# Minibinder design against a Streptomycetaceae GIY-YIG nuclease family protein

Target, a GIY-YIG nuclease family protein: MVESEQADGAGGRLYAYRVRGAGRSGVVLWVGGRGDDLDRVVSVGEGGRRRVPVFVTGRQARVFAGRRGWRLAASEVGALELVRVERWLADPVRRRVPAGVVLEAWNFFEDLARGLGEGHRLLRQGAVHDGAYEKLFAGECDEWTPDERCAVRELLTAGVELWESAS

Starting minibinder: MTDEVLEAIERFDYTETFRLLRELRAQGADMATLKRLYNALIRIFDAGRGHGIQDEFSKKFVRDKFFEAISEAA

In silico complex, binder last:
Amino acid sequence: MVESEQADGAGGRLYAYRVRGAGRSGVVLWVGGRGDDLDRVVSVGEGGRRRVPVFVTGRQARVFAGRRGWRLAASEVGALELVRVERWLADPVRRRVPAGVVLEAWNFFEDLARGLGEGHRLLRQGAVHDGAYEKLFAGECDEWTPDERCAVRELLTAGVELWESAS
Amino acid sequence: MTDEVLEAIERFDYTETFRLLRELRAQGADMATLKRLYNALIRIFDAGRGHGIQDEFSKKFVRDKFFEAISEAA
């Protein structure tokens, strides 16, 4: 399969994107795709396995990109407050769904999986996920069926695990 | 036209972004396109001091305006 030379100007603009999770926090390089190119998190190949570079600061991300001839578009973007999703996953009965952050995290996990070339695993979504996503996007997550709620929790749990293992 | 909305987002042109978004939705933009634009809006508009979208309160405002725009065109 094609190795990723993500983060050049060929398919979009490169940003330093901040993610704040309980087990892993940092800045990643995110490509905002153009045309038919979808958004993705930058990954690099090391020993035949892809991983996501994670930086403490946007400046460090810029230095990393510069060494590779990649130019960051502007300032650091984000943050994704992933910790709020993690808190909900830990006690979903008693906590209200943090709908906006859940939507952001879901989208981030898709970009992450796509960047790592593992999109089939996380993006393996069916009609139940589609229904849940539409309700979430429309601000109607209170109307999730039990199956929809379970599907979202499983996907976000897998996404957090992917995020924590990818670096 | 999707690229035009993305460019407005990247310039932090708030007024133009929502104007174009309404037009794009009225033209029948699908959920996949709206998802992509929402991602860009929330991630990029939250960038940088001086653009007015710096915290969760500001993100909520932007989310509400996005939902308003796509709902009015439906």

All structures and effects on binding described here were computed, and none has been tested by experiment.

## Helix 3 and its neighbors

The mutant K35->F/R43->W was predicted to be strongly deleterious. On binder helix 3, K35 had formed a salt bridge with target E110, while R43 had paired with target D111 and lain against target Y17 and W30. The mutant could not be placed reliably, perhaps because bulky, neutral rings cannot replace those charge pairs.

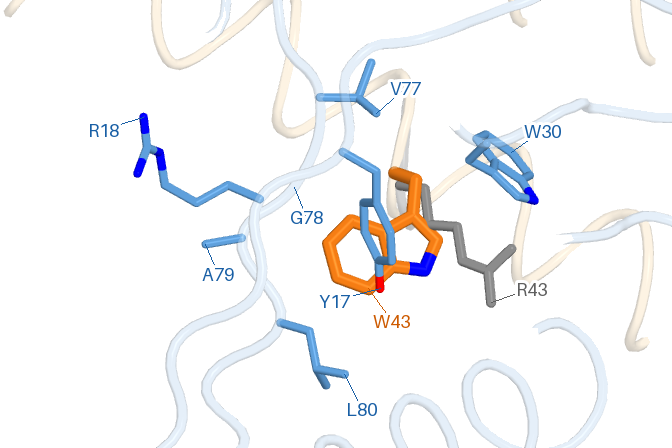
R43->W overlaid on the earlier pose near target Y17, W30 and G78, with the old side chain gray, the new one orange and target residues blue. In every panel, a dashed line is a polar contact in that particular model; some don't hold up in repeat predictions, and the text doesn't count them.

E10->Y/N39->L ranked far worse than the start. Binder E10, on helix 1, had formed salt bridges with target R13 and R34, and N39, on helix 3, had hydrogen-bonded to target N107. No dependable pose emerged, and losing either the acid or the amide could have been responsible.

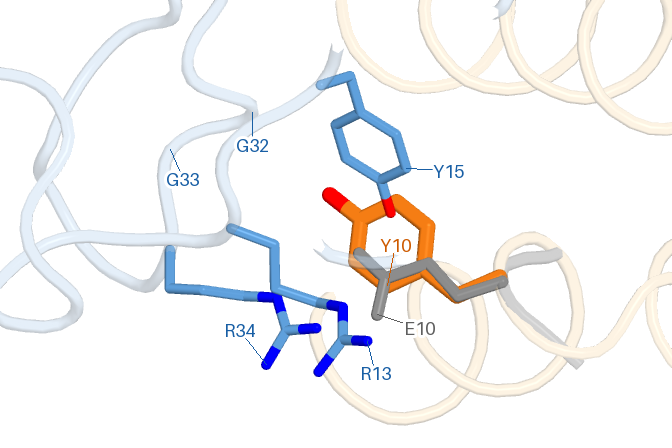
E10->Y overlaid on the earlier pose near target R13, Y15 and R34.

For A47->W, on helix 3, the predicted effect was strongly negative. The alanine had only grazed target S75, E76 and V77. With tryptophan the binding mode became uncertain, which suggests that this light contact did not mean there was room for a large ring.

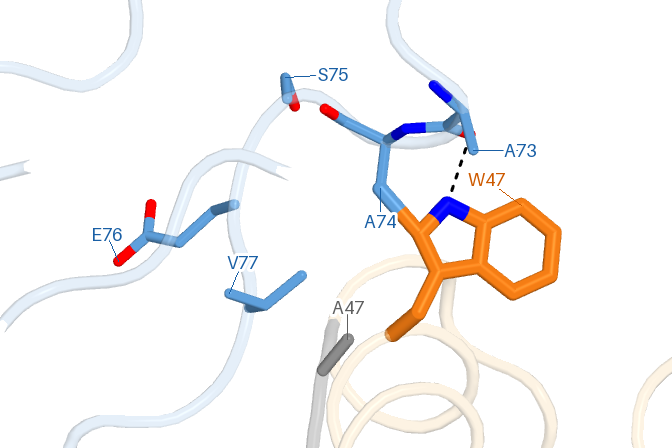
A47->W near target S75, E76 and V77.

Y38->W/I42->L/R43->Y was predicted to weaken binding greatly. Binder Y38 had rested against target L103 and F137, and I42 against target E104. The mutant reshaped both side chains and removed the charge at 43, but without a trustworthy pose the cause remained unresolved.

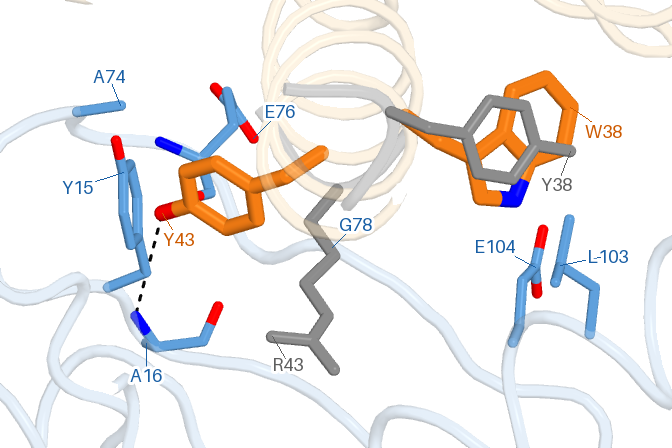
R43->Y and Y38->W with target Y15, L103 and E104.

A40->N was predicted to be neutral. The alanine had brushed target W30, whereas the asparagine hydrogen-bonded to target D39. The pose shifted, and binder N39 gained packing against target W30 but lost its hydrogen bond to target N107. Gains and losses may have canceled, and the mutation was not kept.

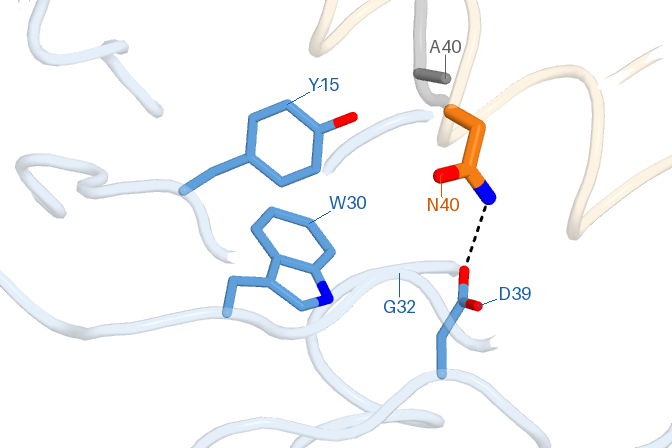
A40->N near target W30 and D39.

## The target's G33–D39 loop and the surface around its F137

E10->L/R36->G/I44->L ranked far below the start, still the best design so far. Binder R36 had hydrogen-bonded to the backbone of target G33, G35 and D37, and I44 had leaned on target Y15. Glycine has no side chain to reach that loop and tends to destabilize helices, while leucine at 10 cannot form salt bridges. Either might explain why no reliable complex was obtained.

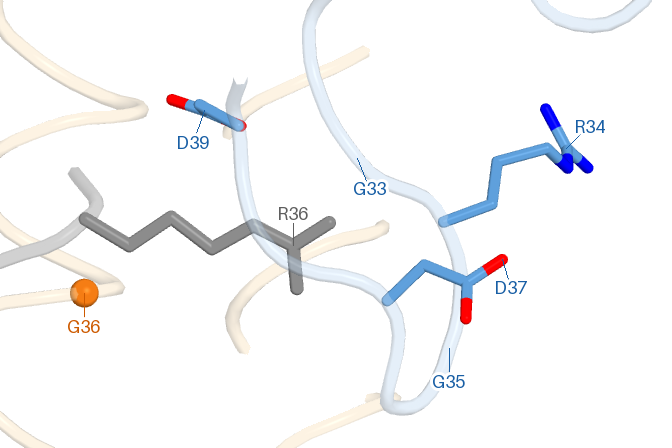
R36->G beside target G33, G35 and D37.

A large negative effect was predicted for L34->I/R36->Y/F66->A. Binder L34, on helix 3, and F66, on helix 4, had both packed against target F137. The mutant's placement was uncertain. Plausibly, alanine left that hydrophobic ring less covered, or tyrosine could not reproduce arginine's hydrogen bonds to the loop.

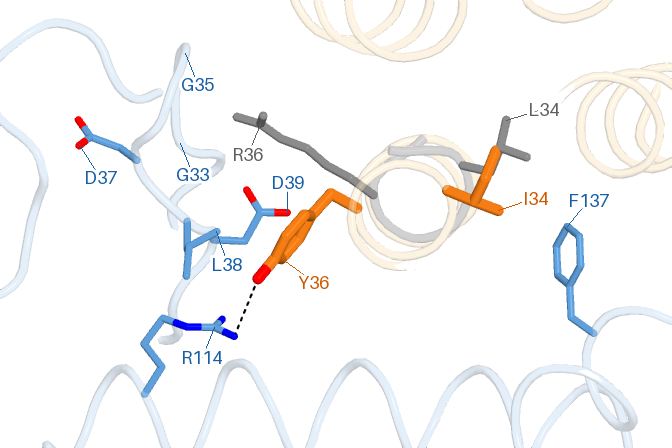
R36->Y and L34->I with target G33, G35, D37 and F137.

D3->N/F67->Y was predicted to be beneficial and became the best design so far. On helix 1, N3 kept the aspartate's hydrogen bond to the backbone of target G35. On helix 4, Y67 still met target F137 and also reached target A138. Elsewhere, binder M31 moved from target F137 to D130 and Y133, and binder K35 gained a hydrogen bond to target Q125, although some contacts with target N107 were lost. The gain could reflect broader packing, less negative charge beside an acidic loop, or both.

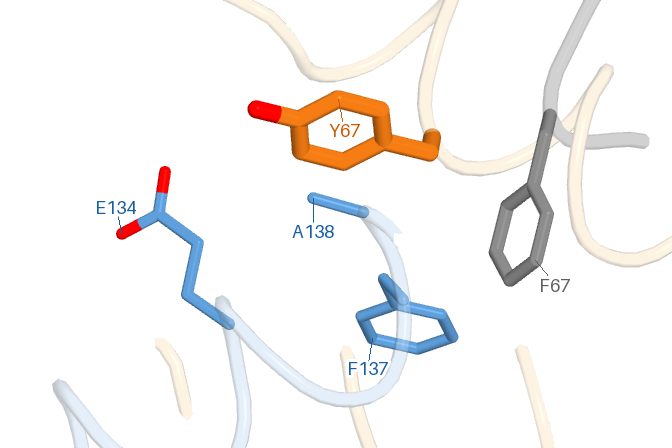
F67->Y near target E134, F137 and A138.

Added to that design, M31->L/A32->Q/R36->K was predicted to strengthen binding and was carried forward. L31 preserved the packing against target D130 and Y133, and Q32 reached target L38, where alanine had made no lasting contact. K36 retained the hydrogen bonds to the loop backbone and added a salt bridge with target D39. Binder T2 also engaged target G35 and D36, while E10 lost its pairing with target R34. A fuller grip on the loop may explain the result, though no single mutation can be credited.

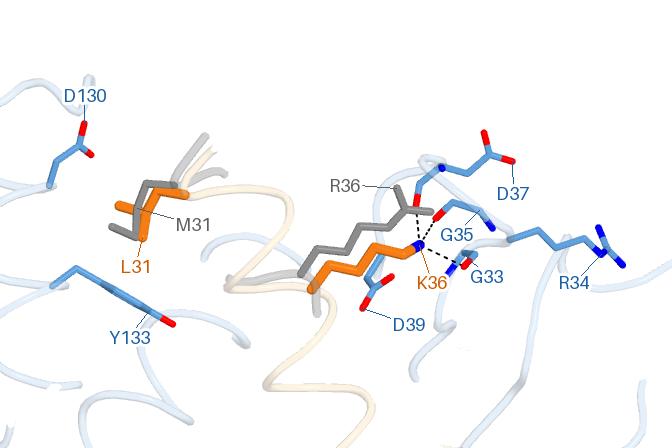
R36->K and M31->L with target G35, D39, D130 and Y133.

## The interface rim and the target's aromatic strands

E7->D/K60->E ranked worse than the best design so far. Neither E7, on helix 1, nor K60, on helix 4, had held a steady target contact. Afterward, D7 only skimmed target R13 and E60 remained unengaged. Binder T2 lost its loop contacts, but others appeared, including a hydrogen bond from E10 to target Y15, so the contacts offered no clear explanation.

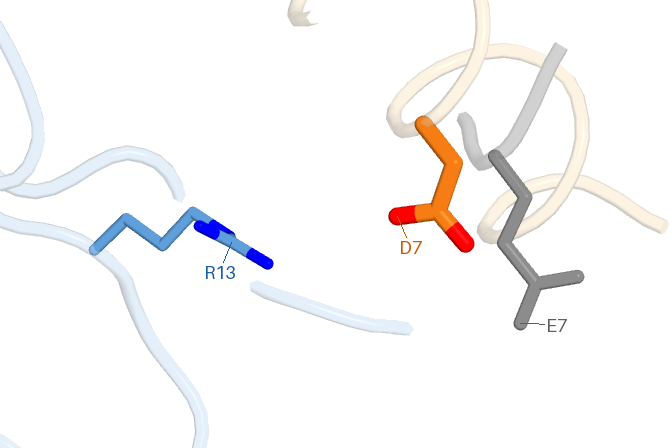
E7->D near target R13.

D46->E, on helix 3, was predicted to be deleterious. The aspartate had hydrogen-bonded to target Y17, whereas the glutamate made only a glancing contact with target G78. As the charge was unchanged, the extra methylene probably carried the carboxylate out of position.

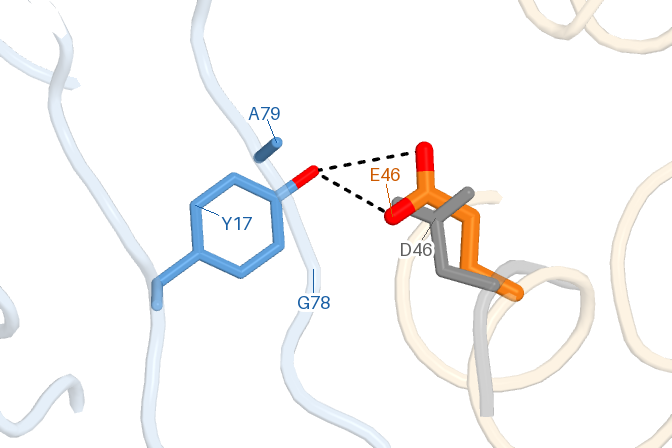
D46->E near target Y17, G78 and A79.

For I44->A the predicted effect was positive, and the mutation was kept. In this background, both isoleucine and alanine touched target Y15 only lightly. Binder A47, a helical turn away, now packed against that tyrosine, while Q32 lost contact with target L38. The smaller side chain may have let helix 3 settle against the strand.

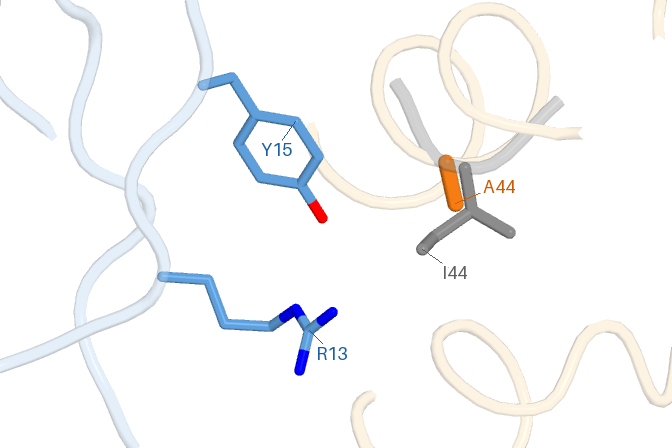
I44->A near target R13 and Y15.

L6->I/L31->V/R43->F ranked far worse than the design carrying A44. V31 kept the leucine's contacts, but I6 lost the packing that L6 had made against target G35. F43 still lay against target Y15, Y17 and W30 and added G32, yet gave up the salt bridge that R43 by then made with target D39. The pose shifted, and binder T2, N3 and E10 also lost contacts. Aromatic packing apparently could not make up for the missing charge, the loosened helix 1, or both.

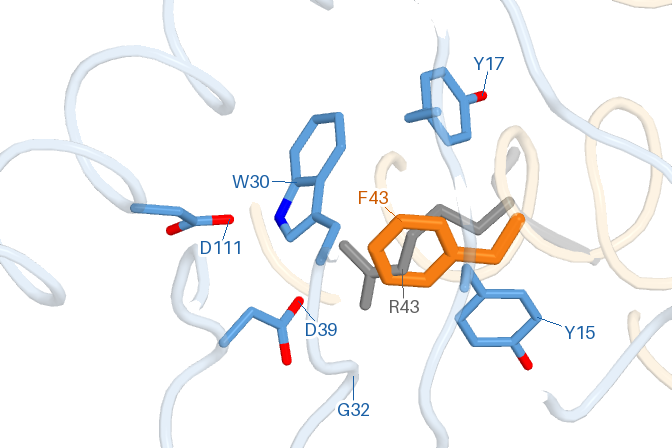
R43->F among target Y15, Y17, W30 and D39.

## Polar contacts on helices 1 and 3

N3->S/L6->Q was predicted to leave binding about unchanged and was not adopted. Serine lost the asparagine's hydrogen bond to target G35. Q6, replacing a leucine that had packed there, hydrogen-bonded to the backbone of target G33 and G35 and rested against target R34. One position seemed to take over the other's role.

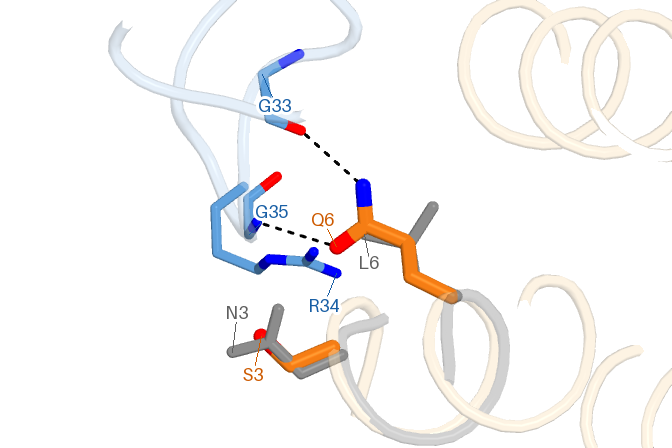
L6->Q and N3->S beside target G33, R34 and G35.

E7->D alone ranked level with the best design so far and was left out. Unlike the glutamate, D7 formed a salt bridge with target R34, but binder K36 lost its bridge to target D39 and T2 its packing against target G35. This hints that K60->E contributed to the earlier pair's decline, although the backgrounds differed at position 44.

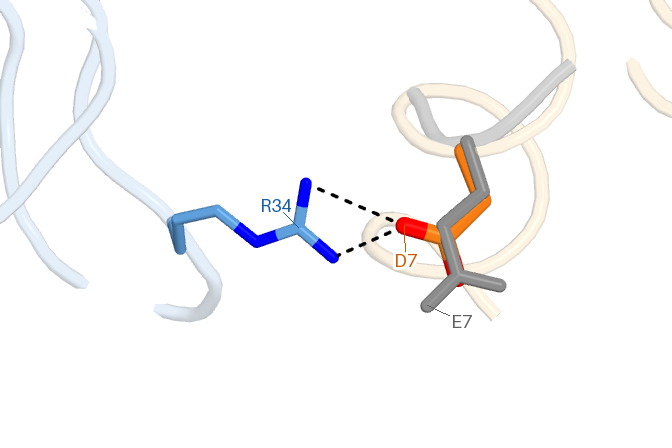
E7->D near target R34.

D46->E, now in the A44 background, was predicted to weaken binding. D46 had packed against and hydrogen-bonded to target Y17, despite the like charge of target E104 nearby. E46 lay against target V77 and G78 instead, while binder I42 and A47 lost their packing against target E104 and Y15, respectively. The shorter acid again appeared to fit better.

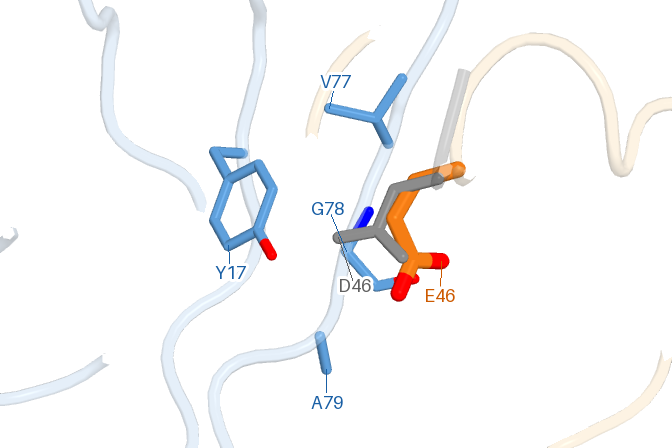
D46->E near target Y17, V77 and G78.

## The whole interface

The best design overall carried D3->N/M31->L/A32->Q/R36->K/I44->A/F67->Y. It ranked far better than the start, and its interface was predicted with confidence.

Final sequence: MTNEVLEAIERFDYTETFRLLRELRAQGADLQTLKKLYNALIRAFDAGRGHGIQDEFSKKFVRDKFYEAISEAA

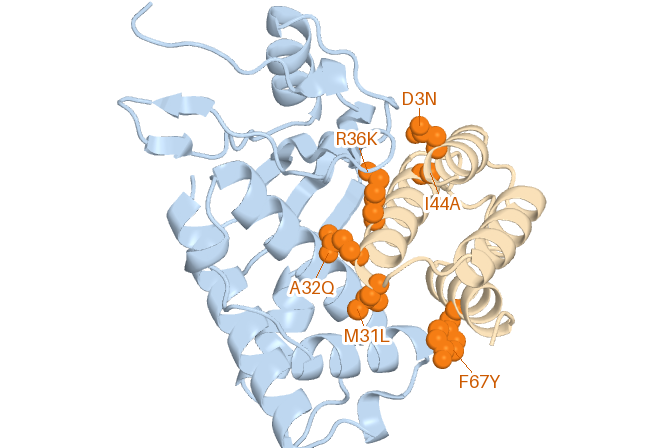
The final complex, with the target pale blue, the binder pale orange and side chains that differ from the start as orange spheres.

The predictions favored an interface built on helix 3, with positive side chains facing the target's acids: binder K35 at target E110, K36 and R43 at target D39, and K59 of helix 4 at target E104. They also favored hydrogen-bond donors toward the backbone of the target's G33–D37 stretch, from binder position 36 and from either 3 or 6. Acids suited binder position 10, facing target R13, and position 46, where aspartate reached target Y17.

The favored packing placed binder Y38, F66 and Y67 around target F137, an aliphatic residue at 31 against target Y133, and alanines at 44 and 47 beside target Y15. Single mutations argued against tryptophan at binder position 47, glutamate at 46 and isoleucine at 44. The predictions also disfavored every mutant with an aromatic residue at 43 or no charge at 10 or 36, although those changes always came with others.